The target was the LexA repressor DNA-binding domain-containing protein from Lachnospiraceae.

Target sequence: MENGEKTRTEIRRFMIQYMKEHGYSPSFKEIGEAVGLKSKSSVSNHIKKMMESGMIETDGEFGTPRAIRIPGYQFVFEEK

Starting antibody Fv: VH: QITLKESGPTLVKPTQTLTLTCTFSGFSLSTSLVGVSWIRQPPGKALEWLASIHSKDRKFYNPSLKSRLTVTKDTSKNQVVLTMTNMDPVDTATYYCARIRMSLLDYWGQGTLVTVSS VL: DIQMTQSPSSLSTSVGDRVTITCRASQDILIPLAWYQQKPGKAPKLLIYDSKILESGVASRFSGSGSGTDFTFTISSLQPEDVATYFCQQYYSNILTFGQGTKLEIK

Predicted structure:
Amino acid sequence: MENGEKTRTEIRRFMIQYMKEHGYSPSFKEIGEAVGLKSKSSVSNHIKKMMESGMIETDGEFGTPRAIRIPGYQFVFEEK
Amino acid sequence: QITLKESGPTLVKPTQTLTLTCTFSGFSLSTSLVGVSWIRQPPGKALEWLASIHSKDRKFYNPSLKSRLTVTKDTSKNQVVLTMTNMDPVDTATYYCARIRMSLLDYWGQGTLVTVSS
Amino acid sequence: DIQMTQSPSSLSTSVGDRVTITCRASQDILIPLAWYQQKPGKAPKLLIYDSKILESGVASRFSGSGSGTDFTFTISSLQPEDVATYFCQQYYSNILTFGQGTKLEIK
Repeated sequence: MENGEKTRTEIRRFMIQYMKEHGYSPSFKEIGEAVGLKSKSSVSNHIKKMMESGMIETDGEFGTPRAIRIPGYQFVFEEK
Repeated sequence: QITLKESGPTLVKPTQTLTLTCTFSGFSLSTSLVGVSWIRQPPGKALEWLASIHSKDRKFYNPSLKSRLTVTKDTSKNQVVLTMTNMDPVDTATYYCARIRMSLLDYWGQGTLVTVSS
Repeated sequence: DIQMTQSPSSLSTSVGDRVTITCRASQDILIPLAWYQQKPGKAPKLLIYDSKILESGVASRFSGSGSGTDFTFTISSLQPEDVATYFCQQYYSNILTFGQGTKLEIK
């Protein structure tokens, strides 16, 4: 597993556990802190590759997703 | 280097309140999904999760023990404190603190044996 | 609560033998399952997470498999230093639960 794939696997694990605890997606800053990435562009590039590979999905429209989906997991967001 | 160490009394009397302190280093409780968990193990028996405290003071308790447990933190001292009320001889166990990261207990203290006896 | 049932509760076998320990969840937990090793007198050590991923520094003779409700932990060739109690733990829910443990001894 290349280093980028290891990082994306760790990001996926973080997102699953974060959404279980919070009910909403983590920010790019929170992701970077969790996996040791210092730049938001590095996090963004990994997220893009994860969407391209199907590791994560969105509600169709890029930029303003209502919920992130991770195949095999179901999360609930409450809007206020 | 990540380390954790439990401290507190090793002998308490029935009905007393147990207070244990976990002093840790090498990680921060400000990071999302990072926290400290308390786990106990009666001699020769299974592990039992007691409580966890995460960033932003999010707390999780074993439901069967929740009325007896309080977990708090002091991030300036890198400490987490567990309080367990109304101790009974069946609560005799080794008490561990461990780092919890993304729900995995990846670094553990050495544990401290707490004996509850008259 | 999600209950985790391990079997066998104890096992005695020879150096070089293949060891298999099972853990069954009371409901479908997908993949969030970890295995810990606890040597006598020591704190537990994380070996495997997400059913099959080895923690860094863990020997390759250890492996895990399974998803849903049935999970398996395997030591391909038992070594003397593997004498320990092994625990599974689910983290599908925010309430962490452990299996009862399997005590492994050498004949």

All structures and binding effects described here were computed, not measured.

The first step was H:L33S in CDR-H1 (numbering is sequential along each chain; H: and L: mark the antibody's heavy and light chains, and target residues have no prefix). The leucine had rested against Phe14, Gln17, Tyr18 and Glu21. Predicted affinity decreased sharply, and the variant could not be placed reliably on the target. Serine was probably too small and polar to cover this partly aromatic helix face.

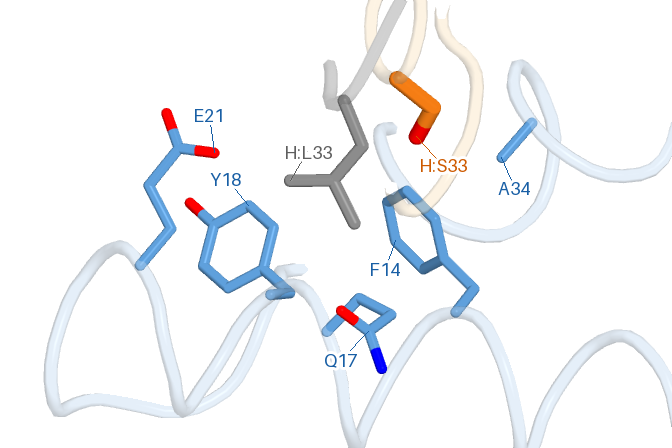
H:L33S laid onto the earlier pose near Phe14, Gln17, Tyr18 and Glu21, with the old side chain gray, the new one orange and target residues blue. These views use one predicted model apiece and draw its polar contacts as dashes; the text goes by what most predictions agree on, which may be fewer bonds.

With the starting design still the template, the next step combined H:S32I and L:S93Y. H:Ser32 had touched Phe14 and Tyr18 and hydrogen-bonded to Glu30, while L:Ser93 in CDR-L3 grazed Lys20. The pair brought a large decrease in predicted affinity. No dependable pose emerged, and either bulkier side chain could have been responsible.

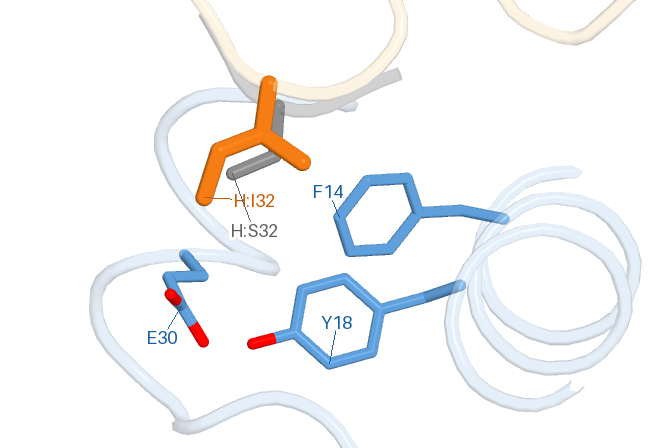
H:S32I beside Phe14, Tyr18 and Glu30.

L:S93I then changed only the serine that grazed Lys20. Predicted affinity again fell steeply, leaving the binding mode uncertain. So faint a contact hardly explained the loss, though the loop may have needed a small or polar residue there.

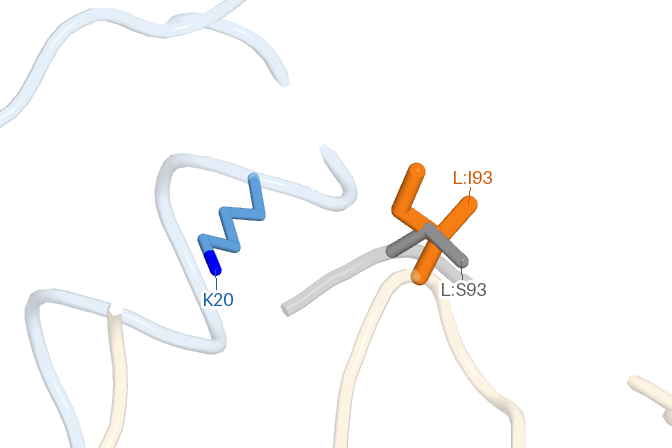
L:S93I beside Lys20.

In the same loop, L:Y91F removed the hydroxyl from a tyrosine that lay against Gln17 and hydrogen-bonded to Lys20 through its own backbone. The decrease in predicted affinity was large, with no reliable pose. Phenylalanine could in principle have made both contacts, so the hydroxyl's role remained unexplained.

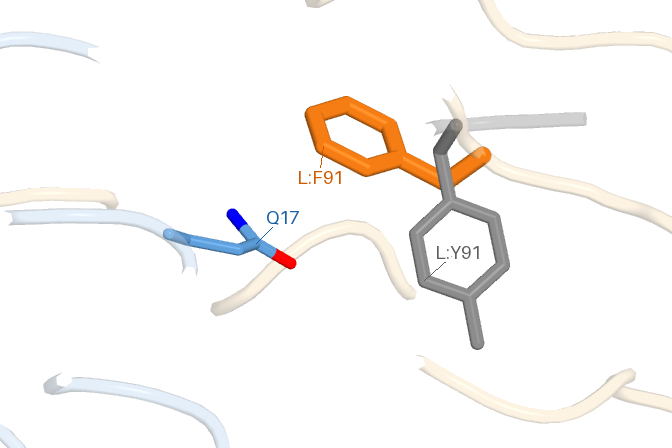
L:Y91F beside Gln17.

The next step paired H:S103L in CDR-H3 with L:I53F in CDR-L2. The serine had hydrogen-bonded to Gln17, whereas the isoleucine had no consistent partner. Predicted affinity increased, and this variant became the template. In a shifted pose, H:Leu103 lay against Arg13, Ile16 and Gln17, and L:Phe53 covered Met1, Glu5, Lys6 and Thr9. L:Asp50 gained a hydrogen bond to Thr9 and L:Lys52 a salt bridge to Glu5, while H:Ser32 lost its contacts. Both larger side chains plausibly buried more surface, but this step could not divide the credit.

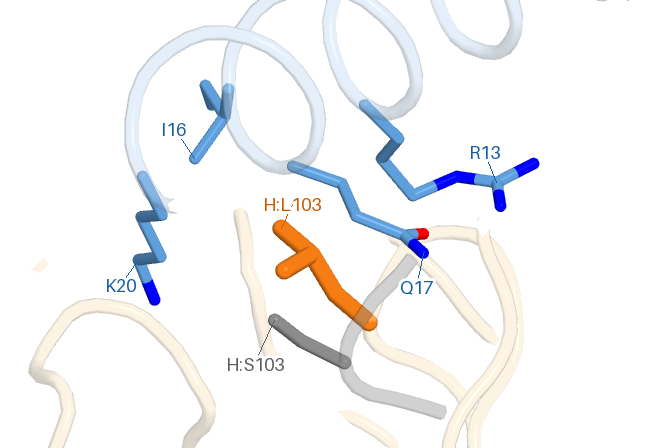
H:S103L near Arg13, Ile16, Gln17 and Lys20, with the old binder laid onto the new pose.

L:Y92F altered a CDR-L3 tyrosine that sat against Gly72 and Tyr73, hydrogen-bonding to the backbone of the former and, through its own backbone, to the latter. Predicted affinity was essentially unchanged, and the template stayed. The phenylalanine kept only the packing against Gly72, suggesting that the other contacts added little.

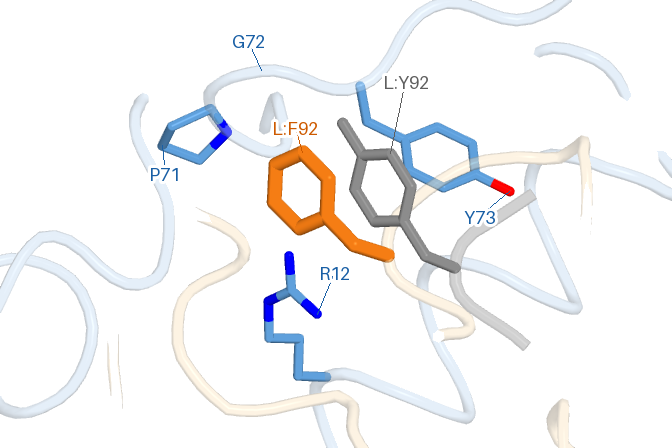
L:Y92F with Arg12, Pro71, Gly72 and Tyr73.

H:S32T added a methyl group to a residue that no longer made steady contact with the target. An increase in predicted affinity followed, and the change was carried forward. The threonine found no lasting partner either. Elsewhere, the backbone of L:Leu54 gained a hydrogen bond to Lys6, while H:Lys56 stopped packing against His22 and H:Met102 against Arg13. Any benefit was presumably indirect, perhaps through the shape of CDR-H1.

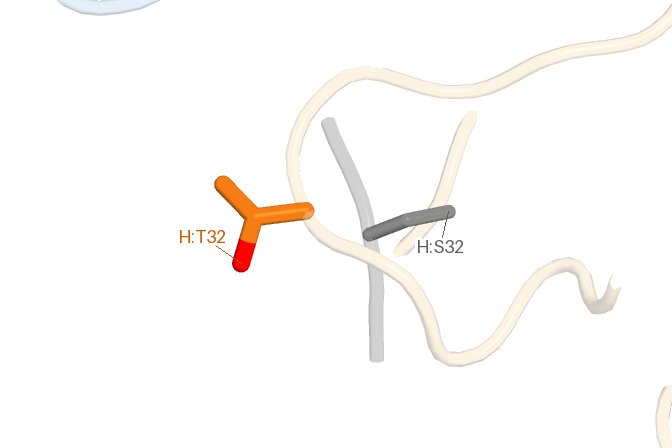
H:S32T, with no target residue near enough to be drawn.

In CDR-L1, L:L30T replaced a leucine that brushed Arg12, Pro71, Gly72 and Tyr73. This decreased predicted affinity. Threonine retained only a glancing contact with Arg12, and the heavy chain gained hydrogen bonds to Glu21 while losing its hold on Ala34. Leucine's longer nonpolar side chain may have suited the target loop better.

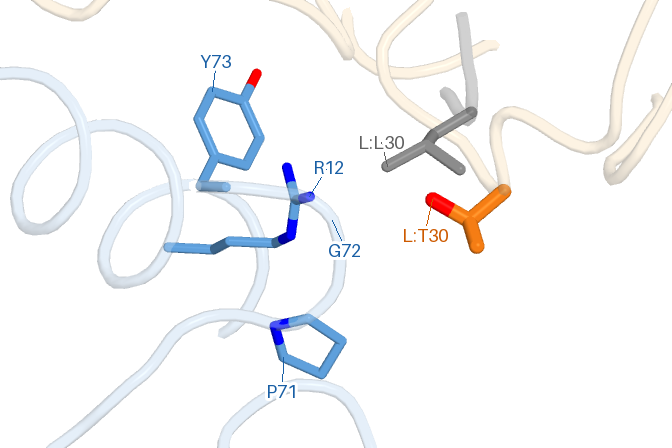
L:L30T with Arg12, Pro71, Gly72 and Tyr73.

H:L33G and H:M102E came together. H:Leu33 still touched Phe14, Gln17, Tyr18 and Glu21, while H:Met102 in CDR-H3 lay among Glu10, Phe14 and Ala34, its backbone bonded to Arg13. Predicted affinity decreased greatly. The pose moved, with glycine making only a backbone hydrogen bond to Glu21 and glutamate contacting Arg13 and Phe14 but no longer Glu10 or Ala34. Stripping nonpolar cover from Phe14 and placing a charge beside it were both plausible costs, though they could not be separated.

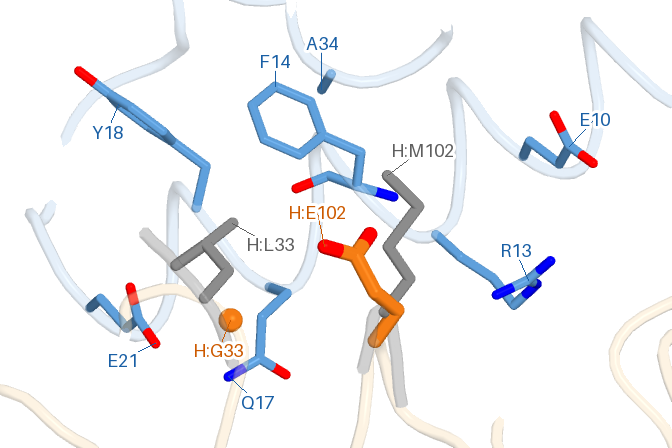
H:M102E and H:L33G with Glu10, Arg13, Phe14, Gln17, Tyr18, Glu21 and Ala34.

L:F53I restored the original isoleucine where the ring had been lying across Glu5, Lys6 and Thr9. The result was a steep decrease in predicted affinity. Isoleucine reached only Thr9, and the polar links from L:Asp50, L:Lys52 and L:Leu54 to Thr9, Glu5 and Lys6 disappeared. This isolated the phenylalanine's value in the template: it probably seated the whole of CDR-L2 against the helix.

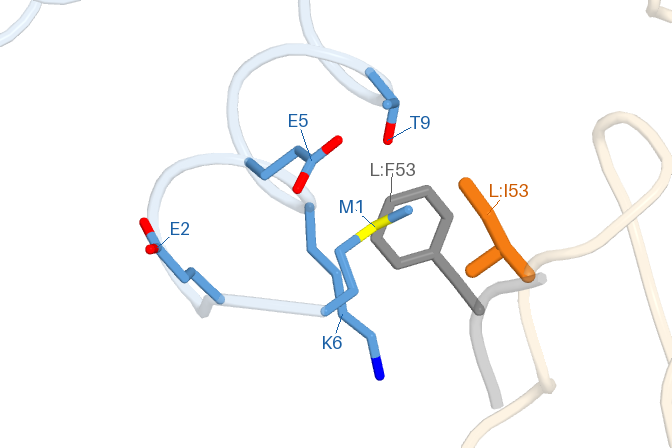
L:F53I with Met1, Glu2, Glu5, Lys6 and Thr9.

L:L30N put an amide in place of the leucine that skimmed Arg12 and the loop from Pro71 to Tyr73. Predicted affinity went down. Asparagine made no persistent contact, and, taken with threonine, it suggested that even light nonpolar contact was preferable to a polar group here.

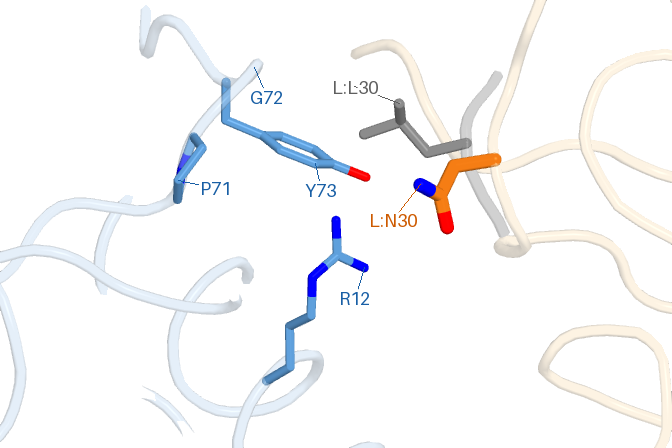
L:L30N with Arg12, Pro71, Gly72 and Tyr73.

L:F53Y added a hydroxyl to the ring covering Glu5, Lys6 and Thr9. The variant's predicted affinity was lower than the template's. Tyrosine touched Met1, Lys6 and Thr9 but not Glu5, which also lost its salt bridge with L:Lys52. Aromaticity alone seemed insufficient, perhaps because the hydroxyl displaced the ring.

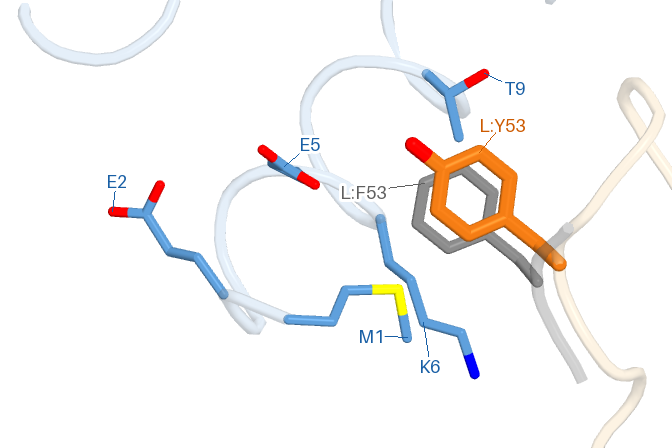
L:F53Y with Met1, Glu2, Glu5, Lys6 and Thr9.

Another step joined H:S55E in CDR-H2 with H:L103N. The serine had just reached Glu21, and the leucine had leaned on Arg13, Ile16 and Gln17. Together the changes decreased predicted affinity sharply. H:Glu55 brought a negative charge close to Glu21, H:Asn103 offered only a hydrogen bond to Gln17, and H:Met102 lost contact with Glu10 and Ala34. Charge repulsion, lost packing or both could have been at fault.

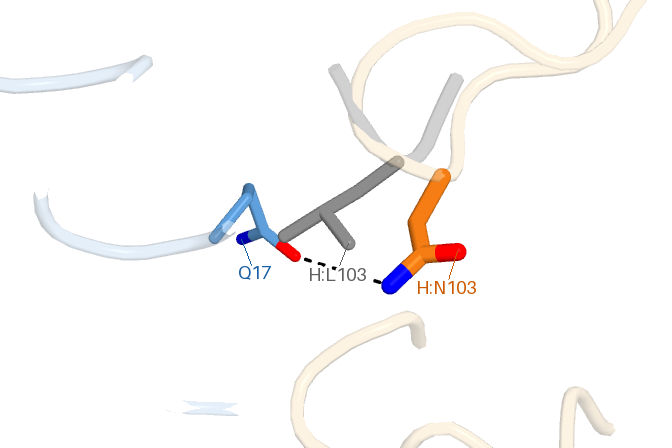
H:L103N beside Gln17, with the old binder laid onto the new pose.

H:S55F placed a ring at that same serine on the edge of Glu21. Predicted affinity decreased. The phenylalanine did pack against Glu21, but H:Leu33 ceased to, and the bond from L:Leu54 to Lys6 was lost. The added bulk apparently competed with an existing contact.

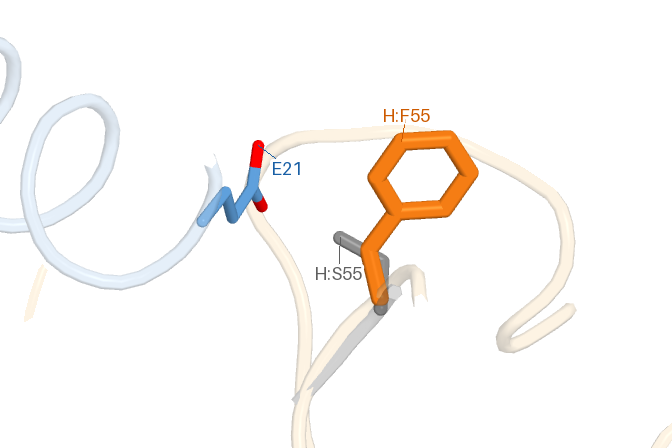
H:S55F beside Glu21, with the old binder laid onto the new pose.

Further along CDR-H2, H:R58I replaced an arginine that lay against Glu21 and hydrogen-bonded to the backbone of Lys20. There was a decrease in predicted affinity. Isoleucine touched Glu21 and Phe77 in a shifted pose, in which H:Leu33 lost its packing against Tyr18 and Glu21, and H:Arg101 its bond to Ala34. The long, positive arginine may have helped hold the heavy chain in register.

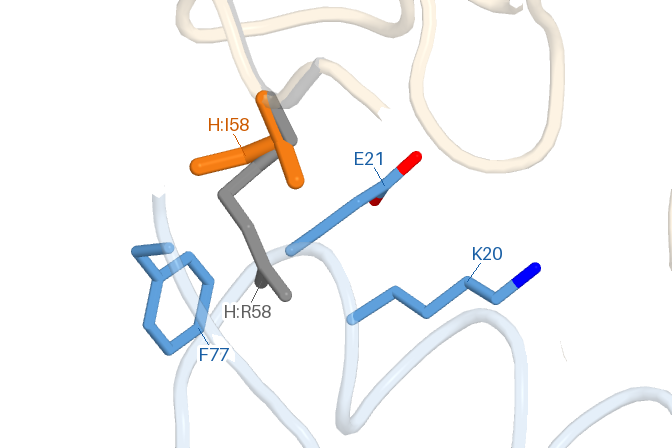
H:R58I near Lys20, Glu21 and Phe77, with the old binder laid onto the new pose.

L:P32E introduced an acid into CDR-L1, where proline had made only marginal contact with Arg12 and Tyr73. Predicted affinity increased, making this the new template. The glutamate formed a salt bridge with Arg12 and both packed against and hydrogen-bonded to Tyr73. Its neighbours settled in too, L:Leu30 against Gly72 and Tyr73 and L:Ile31 against Arg12. A carboxylate likely suited this spot because it could engage a positive charge and a hydrogen-bond donor at once.

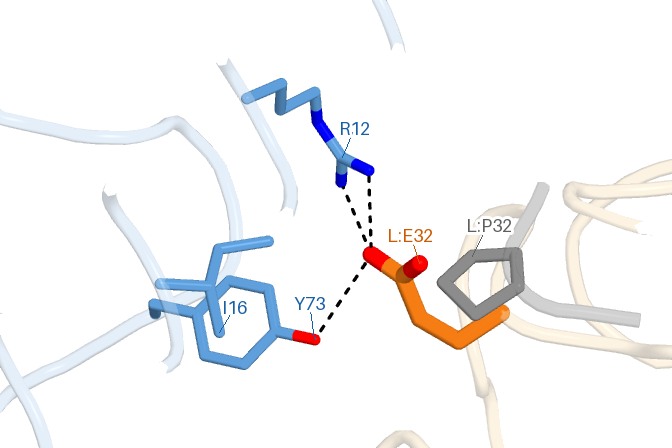
L:P32E with Arg12, Ile16 and Tyr73.

L:Y92F was then repeated on this template, where the tyrosine lay against Tyr73, hydrogen-bonded to the backbone of Gly72 and used its own backbone to bond with Lys20. Predicted affinity held about level, and the change was not kept. Phenylalanine lost only the bond to Gly72, so the hydroxyl again appeared dispensable.

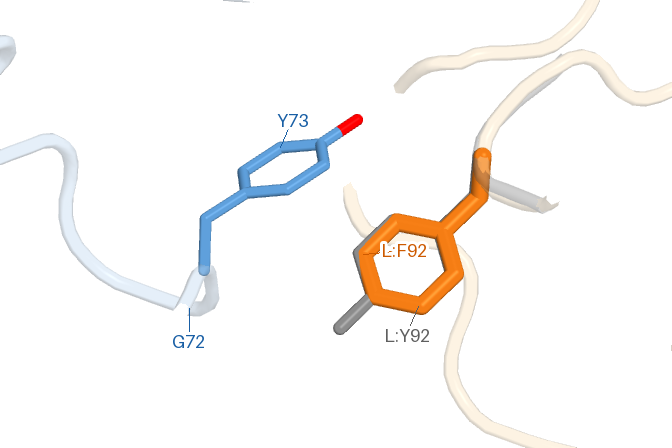
L:Y92F with Gly72 and Tyr73.

The best design carried H:S32T, H:S103L, L:P32E and L:I53F. Its interface was modelled with confidence, and its predicted affinity was far above that of the starting antibody.

Final Fv: VH: QITLKESGPTLVKPTQTLTLTCTFSGFSLSTTLVGVSWIRQPPGKALEWLASIHSKDRKFYNPSLKSRLTVTKDTSKNQVVLTMTNMDPVDTATYYCARIRMLLLDYWGQGTLVTVSS VL: DIQMTQSPSSLSTSVGDRVTITCRASQDILIELAWYQQKPGKAPKLLIYDSKFLESGVASRFSGSGSGTDFTFTISSLQPEDVATYFCQQYYSNILTFGQGTKLEIK

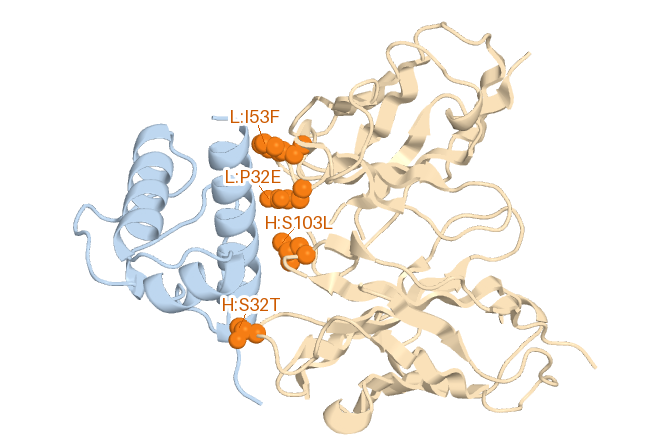
The final complex, with the target pale blue, the binder pale orange and the side chains that differ from the start as orange spheres.

Overall, the predictions favored a nonpolar core against the target helix from Glu10 to Glu21: leucine at H:33, methionine at H:102 and leucine at H:103, although the latter two positions were never changed alone. At the helix's start they favored phenylalanine at L:53 over isoleucine or tyrosine. Complementary charges surrounded this core, with L:Glu32 facing Arg12, L:Asp50 facing Arg13, L:Lys52 facing Glu5 and H:Arg101 facing Glu10; of these, only L:Glu32 was tested directly.

They also preferred leucine at L:30, arginine at H:58 and, for reasons the contacts left unclear, threonine at H:32, tyrosine at L:91 and serine at L:93, while L:92 accepted either tyrosine or phenylalanine. The changes to avoid, by these predictions, were small or polar replacements in the core, polar residues at L:30, extra bulk at H:55 or L:93 and, less certainly, an acid beside Glu21.